# Side-chain swaps in a nanobody designed against a bacteriocin immunity protein

The target was a bacteriocin immunity protein from Ligilactobacillus, a type of protein that protects bacteria from their own antimicrobial peptides.

Target sequence: MEEKITENEIVRESYNFILDSSITDNERKAFINFKNSLGVGTEFSSALLDLSGDLRQIAVKNISKHVGLTPNVSEFYQKIVNYGQIKLNWARGLASYGMLF

Starting nanobody sequence: EVQLVESGGGLVQPGGSLRLSCAASGFSLNYNVSIGWVRRAPGKGEELVAYLEIGDGYTDYADSVKGRFTISADISKNTAYLQMNSLRVEDTAVYYCAKINLYSSDYLEHWGQGTLVTVSS

The two are predicted to dock like this:
Amino acid sequence: MEEKITENEIVRESYNFILDSSITDNERKAFINFKNSLGVGTEFSSALLDLSGDLRQIAVKNISKHVGLTPNVSEFYQKIVNYGQIKLNWARGLASYGMLF
Amino acid sequence: EVQLVESGGGLVQPGGSLRLSCAASGFSLNYNVSIGWVRRAPGKGEELVAYLEIGDGYTDYADSVKGRFTISADISKNTAYLQMNSLRVEDTAVYYCAKINLYSSDYLEHWGQGTLVTVSS
């Protein structure tokens, strides 16, 4: 499965997680915070950074409990981290060569 | 072949300091790696006291040690560290260094044998 997530797909998947009964309350709260940030006009890159940081913190706090992020959330977390690296590489002028190899 | 070897534990008085080392072999401490320090006191469960993502320098600490402990890494020596200041009796534990993968359902991929820290008068 190739990663090709877009801003619209990130927003759609995040909103779907809010309604997903299989994710944890802490995970749901992170997605709700993301939705609310976009709703009050927070810039997408800033809101996404906050979301990725919230999910990272949830994962880190669970390390001692040996409980991972919910599998679908974990997969999504990887996608948004990779999205941020691609955008950062483009800002540095690397994406046109390094990321497309 | 992945190994993590902790050292630097010992007996120290309350208020003292220790620096623990975690020498890595079989893999490189690079920007894709996360390292944590986990402690286990007698009769208590595991507690993650410090976490570091080497790539962006993100750190997190248990509330019980925040402001007193600092995790770091020296990539050129392939070694991670835990600086422990203002030590208290409740910090007495075996300290383990662990390679961590947040994308895995079992975060702790590898850990060492541990090093004992005893804080006592």

Residues were numbered sequentially along each chain, without an antibody numbering scheme. The site on the target comprised a helical stretch bearing R56, A59, V60, I63 and S64, a loop containing H66, V67 and G68, and a further helical stretch bearing S74, Y77, Q78 and V81. The nanobody met it mainly through two of its binding loops, CDR2 and CDR3, and part of its framework.

Each trial made one swap in the current lead, meaning the best design up to that point, and was compared with it. All structures and effects reported here were predictions from a structural model, and none was verified by experiment.

## CDR3 and the CDR2 residues around target R56

Trial 1 made the swap S104→L in CDR3, where the serine had no stable contact with the target. Predicted affinity was essentially unchanged, and the starting design remained the current lead. The leucine found no lasting partner either, so its added hydrophobic surface probably went unused in this pose.

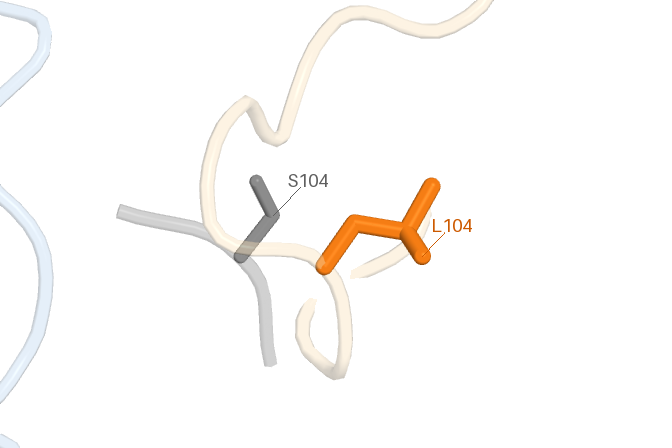
S104→L, with the old side chain in gray and the new one in orange; target residues, blue in other close-ups, were too distant to be drawn. Here and below, any dashes link polar atoms that lie close in one sampled model; the description keeps to bonds found in a majority of the models.

Trial 2 tested Y58→D in CDR2, replacing a tyrosine that lay against target R56. The modelled interaction became much weaker, and the variant could not be placed reliably on the target. Although aspartate can pair with arginine, its charge apparently could not substitute for a broad ring resting against that side chain.

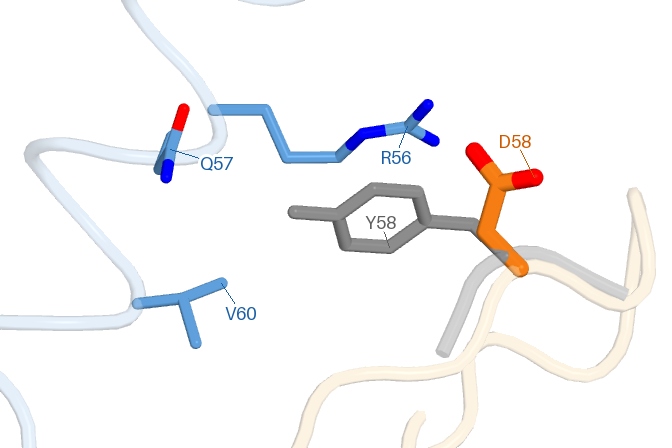
Y58→D, overlaid on the earlier design's pose, with target R56, Q57 and V60.

Trial 3 introduced E53→Y, also in CDR2. The glutamate had both pressed against target R56 and formed a salt bridge with it. Predicted affinity fell sharply. No dependable binding geometry emerged, leaving the cause uncertain, but a bulky ring may have been hard to accommodate among the binder residues already gathered around the arginine.

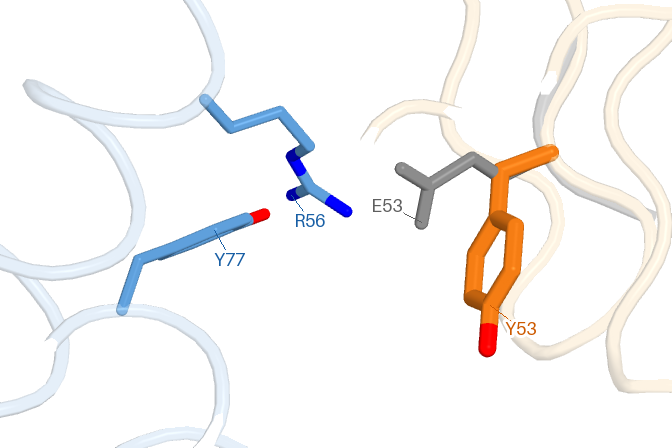
E53→Y, overlaid on the earlier design's pose, with target R56 and Y77.

Trial 4 made the swap Y58→F, removing the hydroxyl from the binder ring that rested on target R56. The predicted effect was neutral, and the tyrosine was retained. Phenylalanine lay against the same arginine, which suggested that the flat aromatic surface supplied the useful interaction and that the hydroxyl added little.

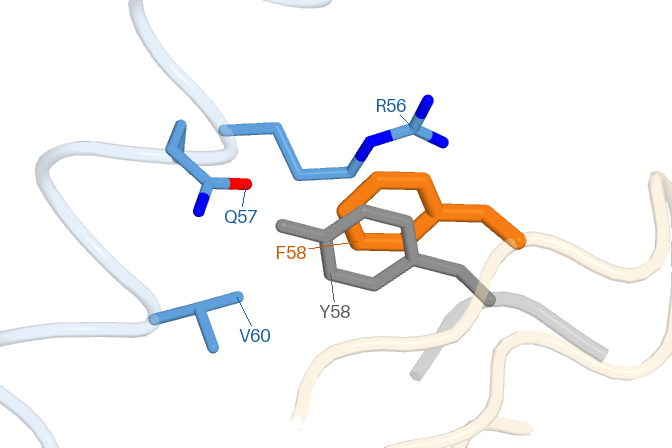
Y58→F, shown with target R56, Q57 and V60.

## CDR3 near the target loop, and CDR1

Trial 5 tested Y107→W in CDR3. The tyrosine had contacted target I63, V67 and G68 and hydrogen-bonded to the backbone of V67 and L69. The swap was predicted to weaken binding and was discarded. The variant's placement on the target was uncertain; one possible explanation was that the larger double ring fitted poorly where the target helix met the loop.

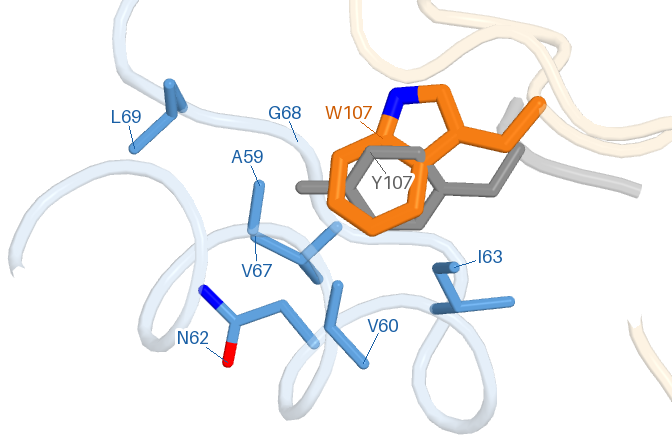
Y107→W, shown with target A59, V60, N62, I63, V67, G68 and L69.

Trial 6 introduced L108→I at the next CDR3 position, where leucine only grazed target I63 and H66. Predicted affinity rose, and this variant became the current lead. The isoleucine settled against I63, and the nanobody shifted on the target. Isoleucine branches closer to the backbone than leucine does, and this shape may have matched the hydrophobic surface better at no cost in size.

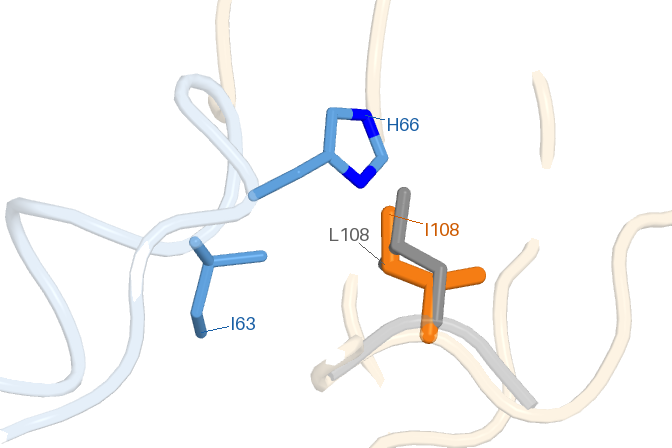
L108→I, with the old binder overlaid on the new pose, beside target I63 and H66.

Trial 7 made the swap Y31→P in CDR1, whose tyrosine touched target A95, outside the main site. The modelled interaction was about as strong as before, and the swap was not kept. Proline made no persistent contact with the target, so the contact with A95 appeared to be dispensable.

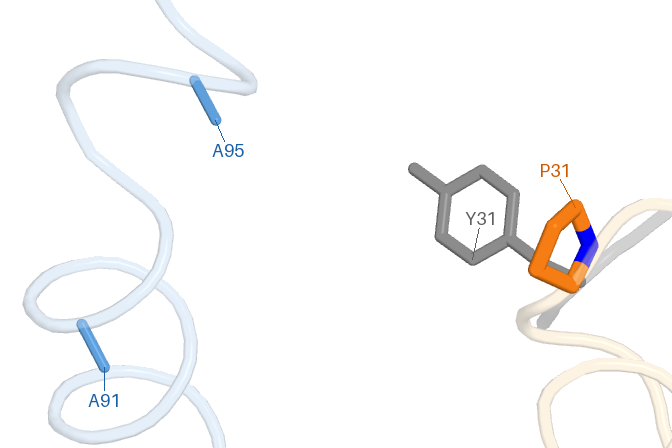
Y31→P, shown with target A91 and A95.

Trial 8 tested Y31→F, again replacing the tyrosine that lay against target A95. No appreciable change in affinity was predicted, and the current lead stood. Phenylalanine merely brushed target Q85. Because side chains as different as proline and phenylalanine gave similar results, this binder position probably contributed little to the interface.

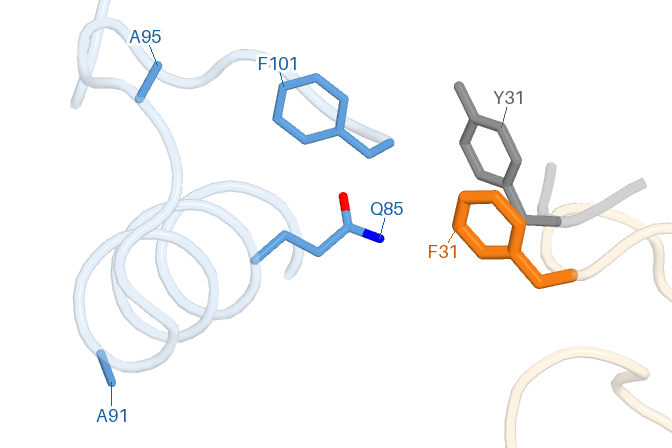
Y31→F, shown with target Q85, A91, A95 and F101.

## Binder tyrosines facing the target helices

Trial 9 introduced Y103→E in CDR3, where the tyrosine rested against target Y77 and Q78. The predicted effect was negative. In a shifted pose, the glutamate still touched Q78 and hydrogen-bonded to it through its own backbone, but the contact with Y77 was gone. A charged, flexible side chain was probably a poor replacement for one aromatic ring lying against another.

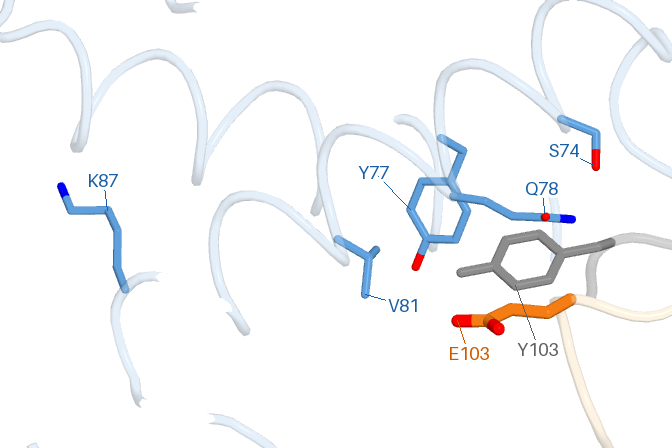
Y103→E, shown with target S74, Y77, Q78, V81 and K87.

Trial 10 made the swap Y103→Q, putting a neutral amide in place of the same ring beside target Y77 and Q78. This too was expected to reduce affinity, so the tyrosine stayed. Glutamine kept the contact with Q78 but not with Y77. Since the charged and neutral replacements shared that loss, missing aromatic packing was a likelier explanation than charge alone.

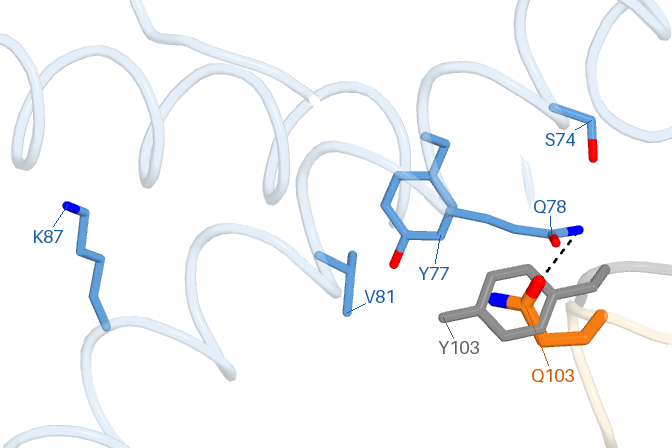
Y103→Q, shown with target S74, Y77, Q78, V81 and K87.

Trial 11 returned to the CDR2 tyrosine lying on target R56 with Y58→I. Predicted affinity dropped steeply, and no trustworthy arrangement of the complex was obtained. Hydrophobicity alone therefore seemed insufficient. Taken with the aspartate and phenylalanine variants, the result pointed to a need for an aromatic ring, which can offer arginine both a flat surface and a cation–π interaction.

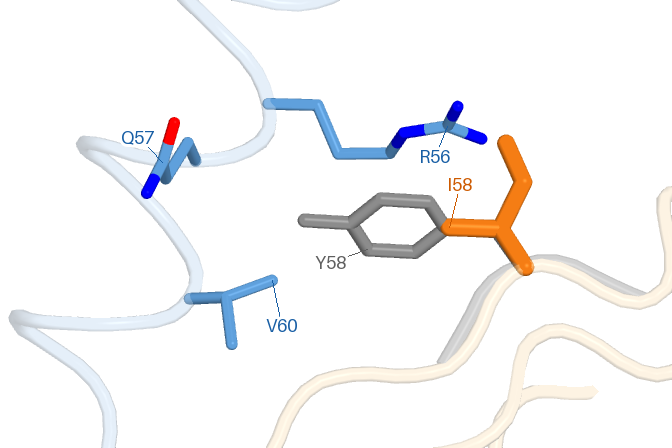
Y58→I, overlaid on the earlier design's pose, with target R56, Q57 and V60.

Trial 12 tested Y51→M in CDR2, where the tyrosine covered target V60 and I63. The predicted effect was strongly negative, and the model did not settle on a reliable pose. Methionine is hydrophobic but narrow and flexible, and it may have been unable to span these two helix residues as the rigid ring had.

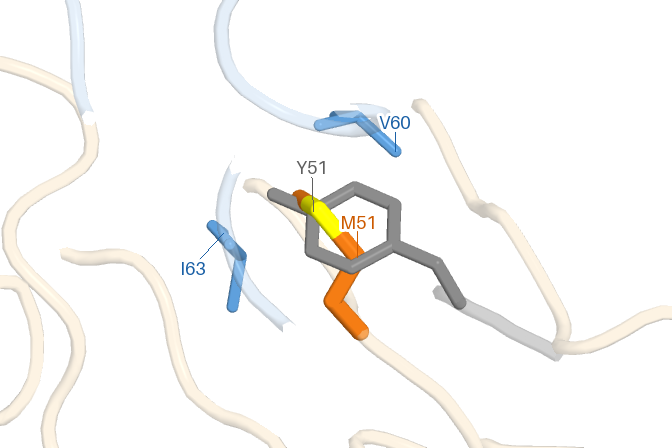
Y51→M, shown with target V60 and I63.

## CDR2 and CDR3 along the target from R56 to G68

Trial 13 repeated S104→L, now in the current lead carrying I108. The serine again had no stable target contact. This time the modelled interaction became stronger, and the swap was carried forward.

The leucine itself only skimmed target G68, but the pose shifted. Binder S105 gained a backbone-to-backbone hydrogen bond with target G68, binder D106 came against target H66, and binder Y31 reached target F101. A hydrogen bond from the backbone of binder Y61 to target K61 was lost. The benefit thus seemed indirect, perhaps arising from a reseating of CDR3, and comparison with trial 1 suggested that it depended on I108.

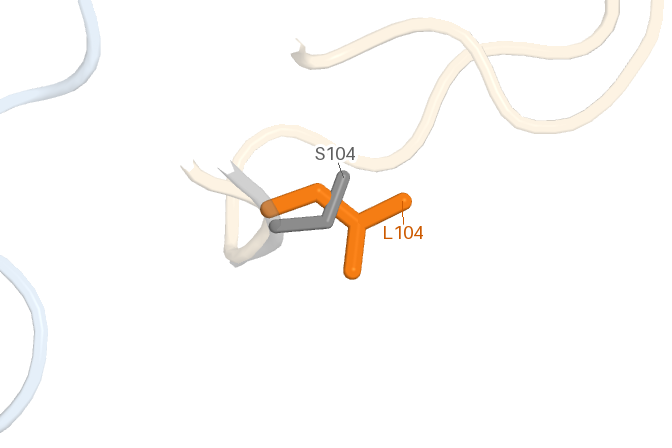
S104→L, with no target residue near enough to be drawn.

Trial 14 introduced Y51→K at the CDR2 tyrosine that spanned target V60 and I63. The swap was predicted to weaken binding greatly, and the nanobody could not be positioned with confidence. A charge would be poorly suited to this nonpolar patch. However, uncharged methionine had also fared badly, so loss of the tyrosine's shape was the likelier common cause.

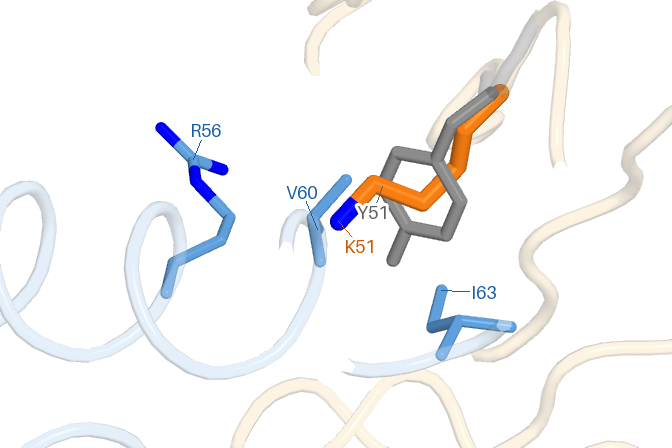
Y51→K, overlaid on the earlier design's pose, with target R56, V60 and I63.

Trial 15 made the swap Y107→P in CDR3. In the current lead, this tyrosine touched target A59, N62, I63, V67 and G68 and hydrogen-bonded to the backbone of A59, V67 and L69. The swap was expected to enhance affinity, and the variant became the current lead.

Proline nestled against target I63, H66 and V67, and binder framework residue W111 gained a contact with H66. The tyrosine's hydrogen bonds disappeared, binder Y31 left target F101, and binder E53 and L102 no longer pressed against target R56. A compact ring that restrains the backbone may have let CDR3 sit more snugly against the target loop. That reading also fitted the result with bulky tryptophan and implied that the lost hydrogen bonds had not been essential.

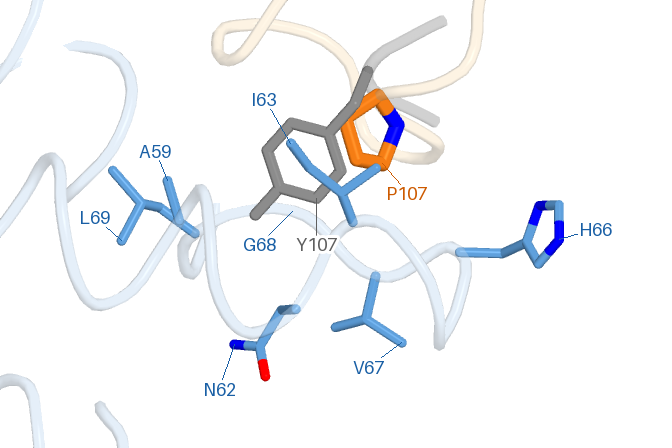
Y107→P, shown with target A59, N62, I63, H66, V67, G68 and L69.

Trial 16 tested E53→Q in CDR2, where the glutamate still formed a salt bridge with target R56. Predicted affinity stayed about level, and the glutamate was retained. Glutamine made only glancing contact with R56, while binder L102 regained its contact with that arginine. The charge thus appeared dispensable in this design, possibly because binder D56 also offered R56 an acidic partner. The earlier result with tyrosine at position 53 more plausibly reflected size or shape.

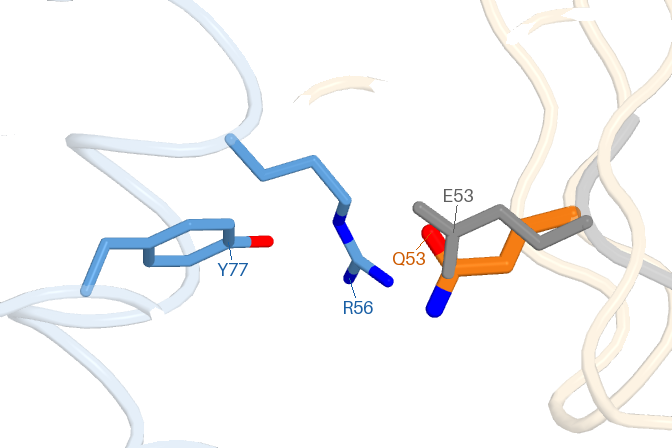
E53→Q, shown with target R56 and Y77.

## The interface as a whole

The best design overall was the variant from trial 15, which carried S104→L/Y107→P/L108→I. Its modelled interaction was much stronger than that of the starting nanobody, and its interface was predicted with confidence.

Final nanobody sequence: EVQLVESGGGLVQPGGSLRLSCAASGFSLNYNVSIGWVRRAPGKGEELVAYLEIGDGYTDYADSVKGRFTISADISKNTAYLQMNSLRVEDTAVYYCAKINLYLSDPIEHWGQGTLVTVSS

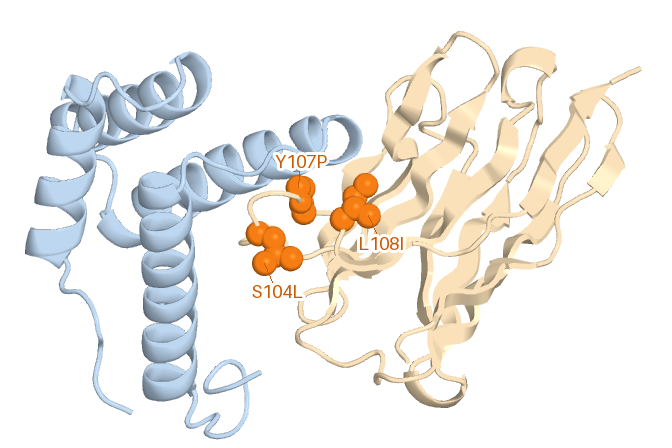
The final complex, with the target in pale blue, the binder in pale orange and the side chains of S104→L/Y107→P/L108→I as orange spheres.

The predictions favored a binder that covered the hydrophobic helix face formed by target A59, V60 and I63. Target I63 was central, contacted by binder L48, Y51, I100, L102, P107 and I108. On one side, binder E53, D56 and Y58 surrounded target R56. On the other, binder E46, D106, P107 and W111 met target H66, while the backbone of binder S105 bonded to that of target G68. Several of these binder positions were never varied, so their importance was inferred from contacts alone.

Among the binder positions tested, the predictions favored tyrosine at 51 over target V60 and I63, tyrosine or phenylalanine at 58 against target R56, and tyrosine at 103 against target Y77 and Q78. Near the target loop they favored compact proline at 107 and β-branched isoleucine at 108, with leucine at 104 helping once I108 was present. Position 53 accepted glutamate or the similarly sized glutamine, and position 31 tolerated both replacements tried. The swaps to avoid, according to the predictions, were those that removed the aromatic ring at 51, 58 or 103, or that added bulk at 53 or 107.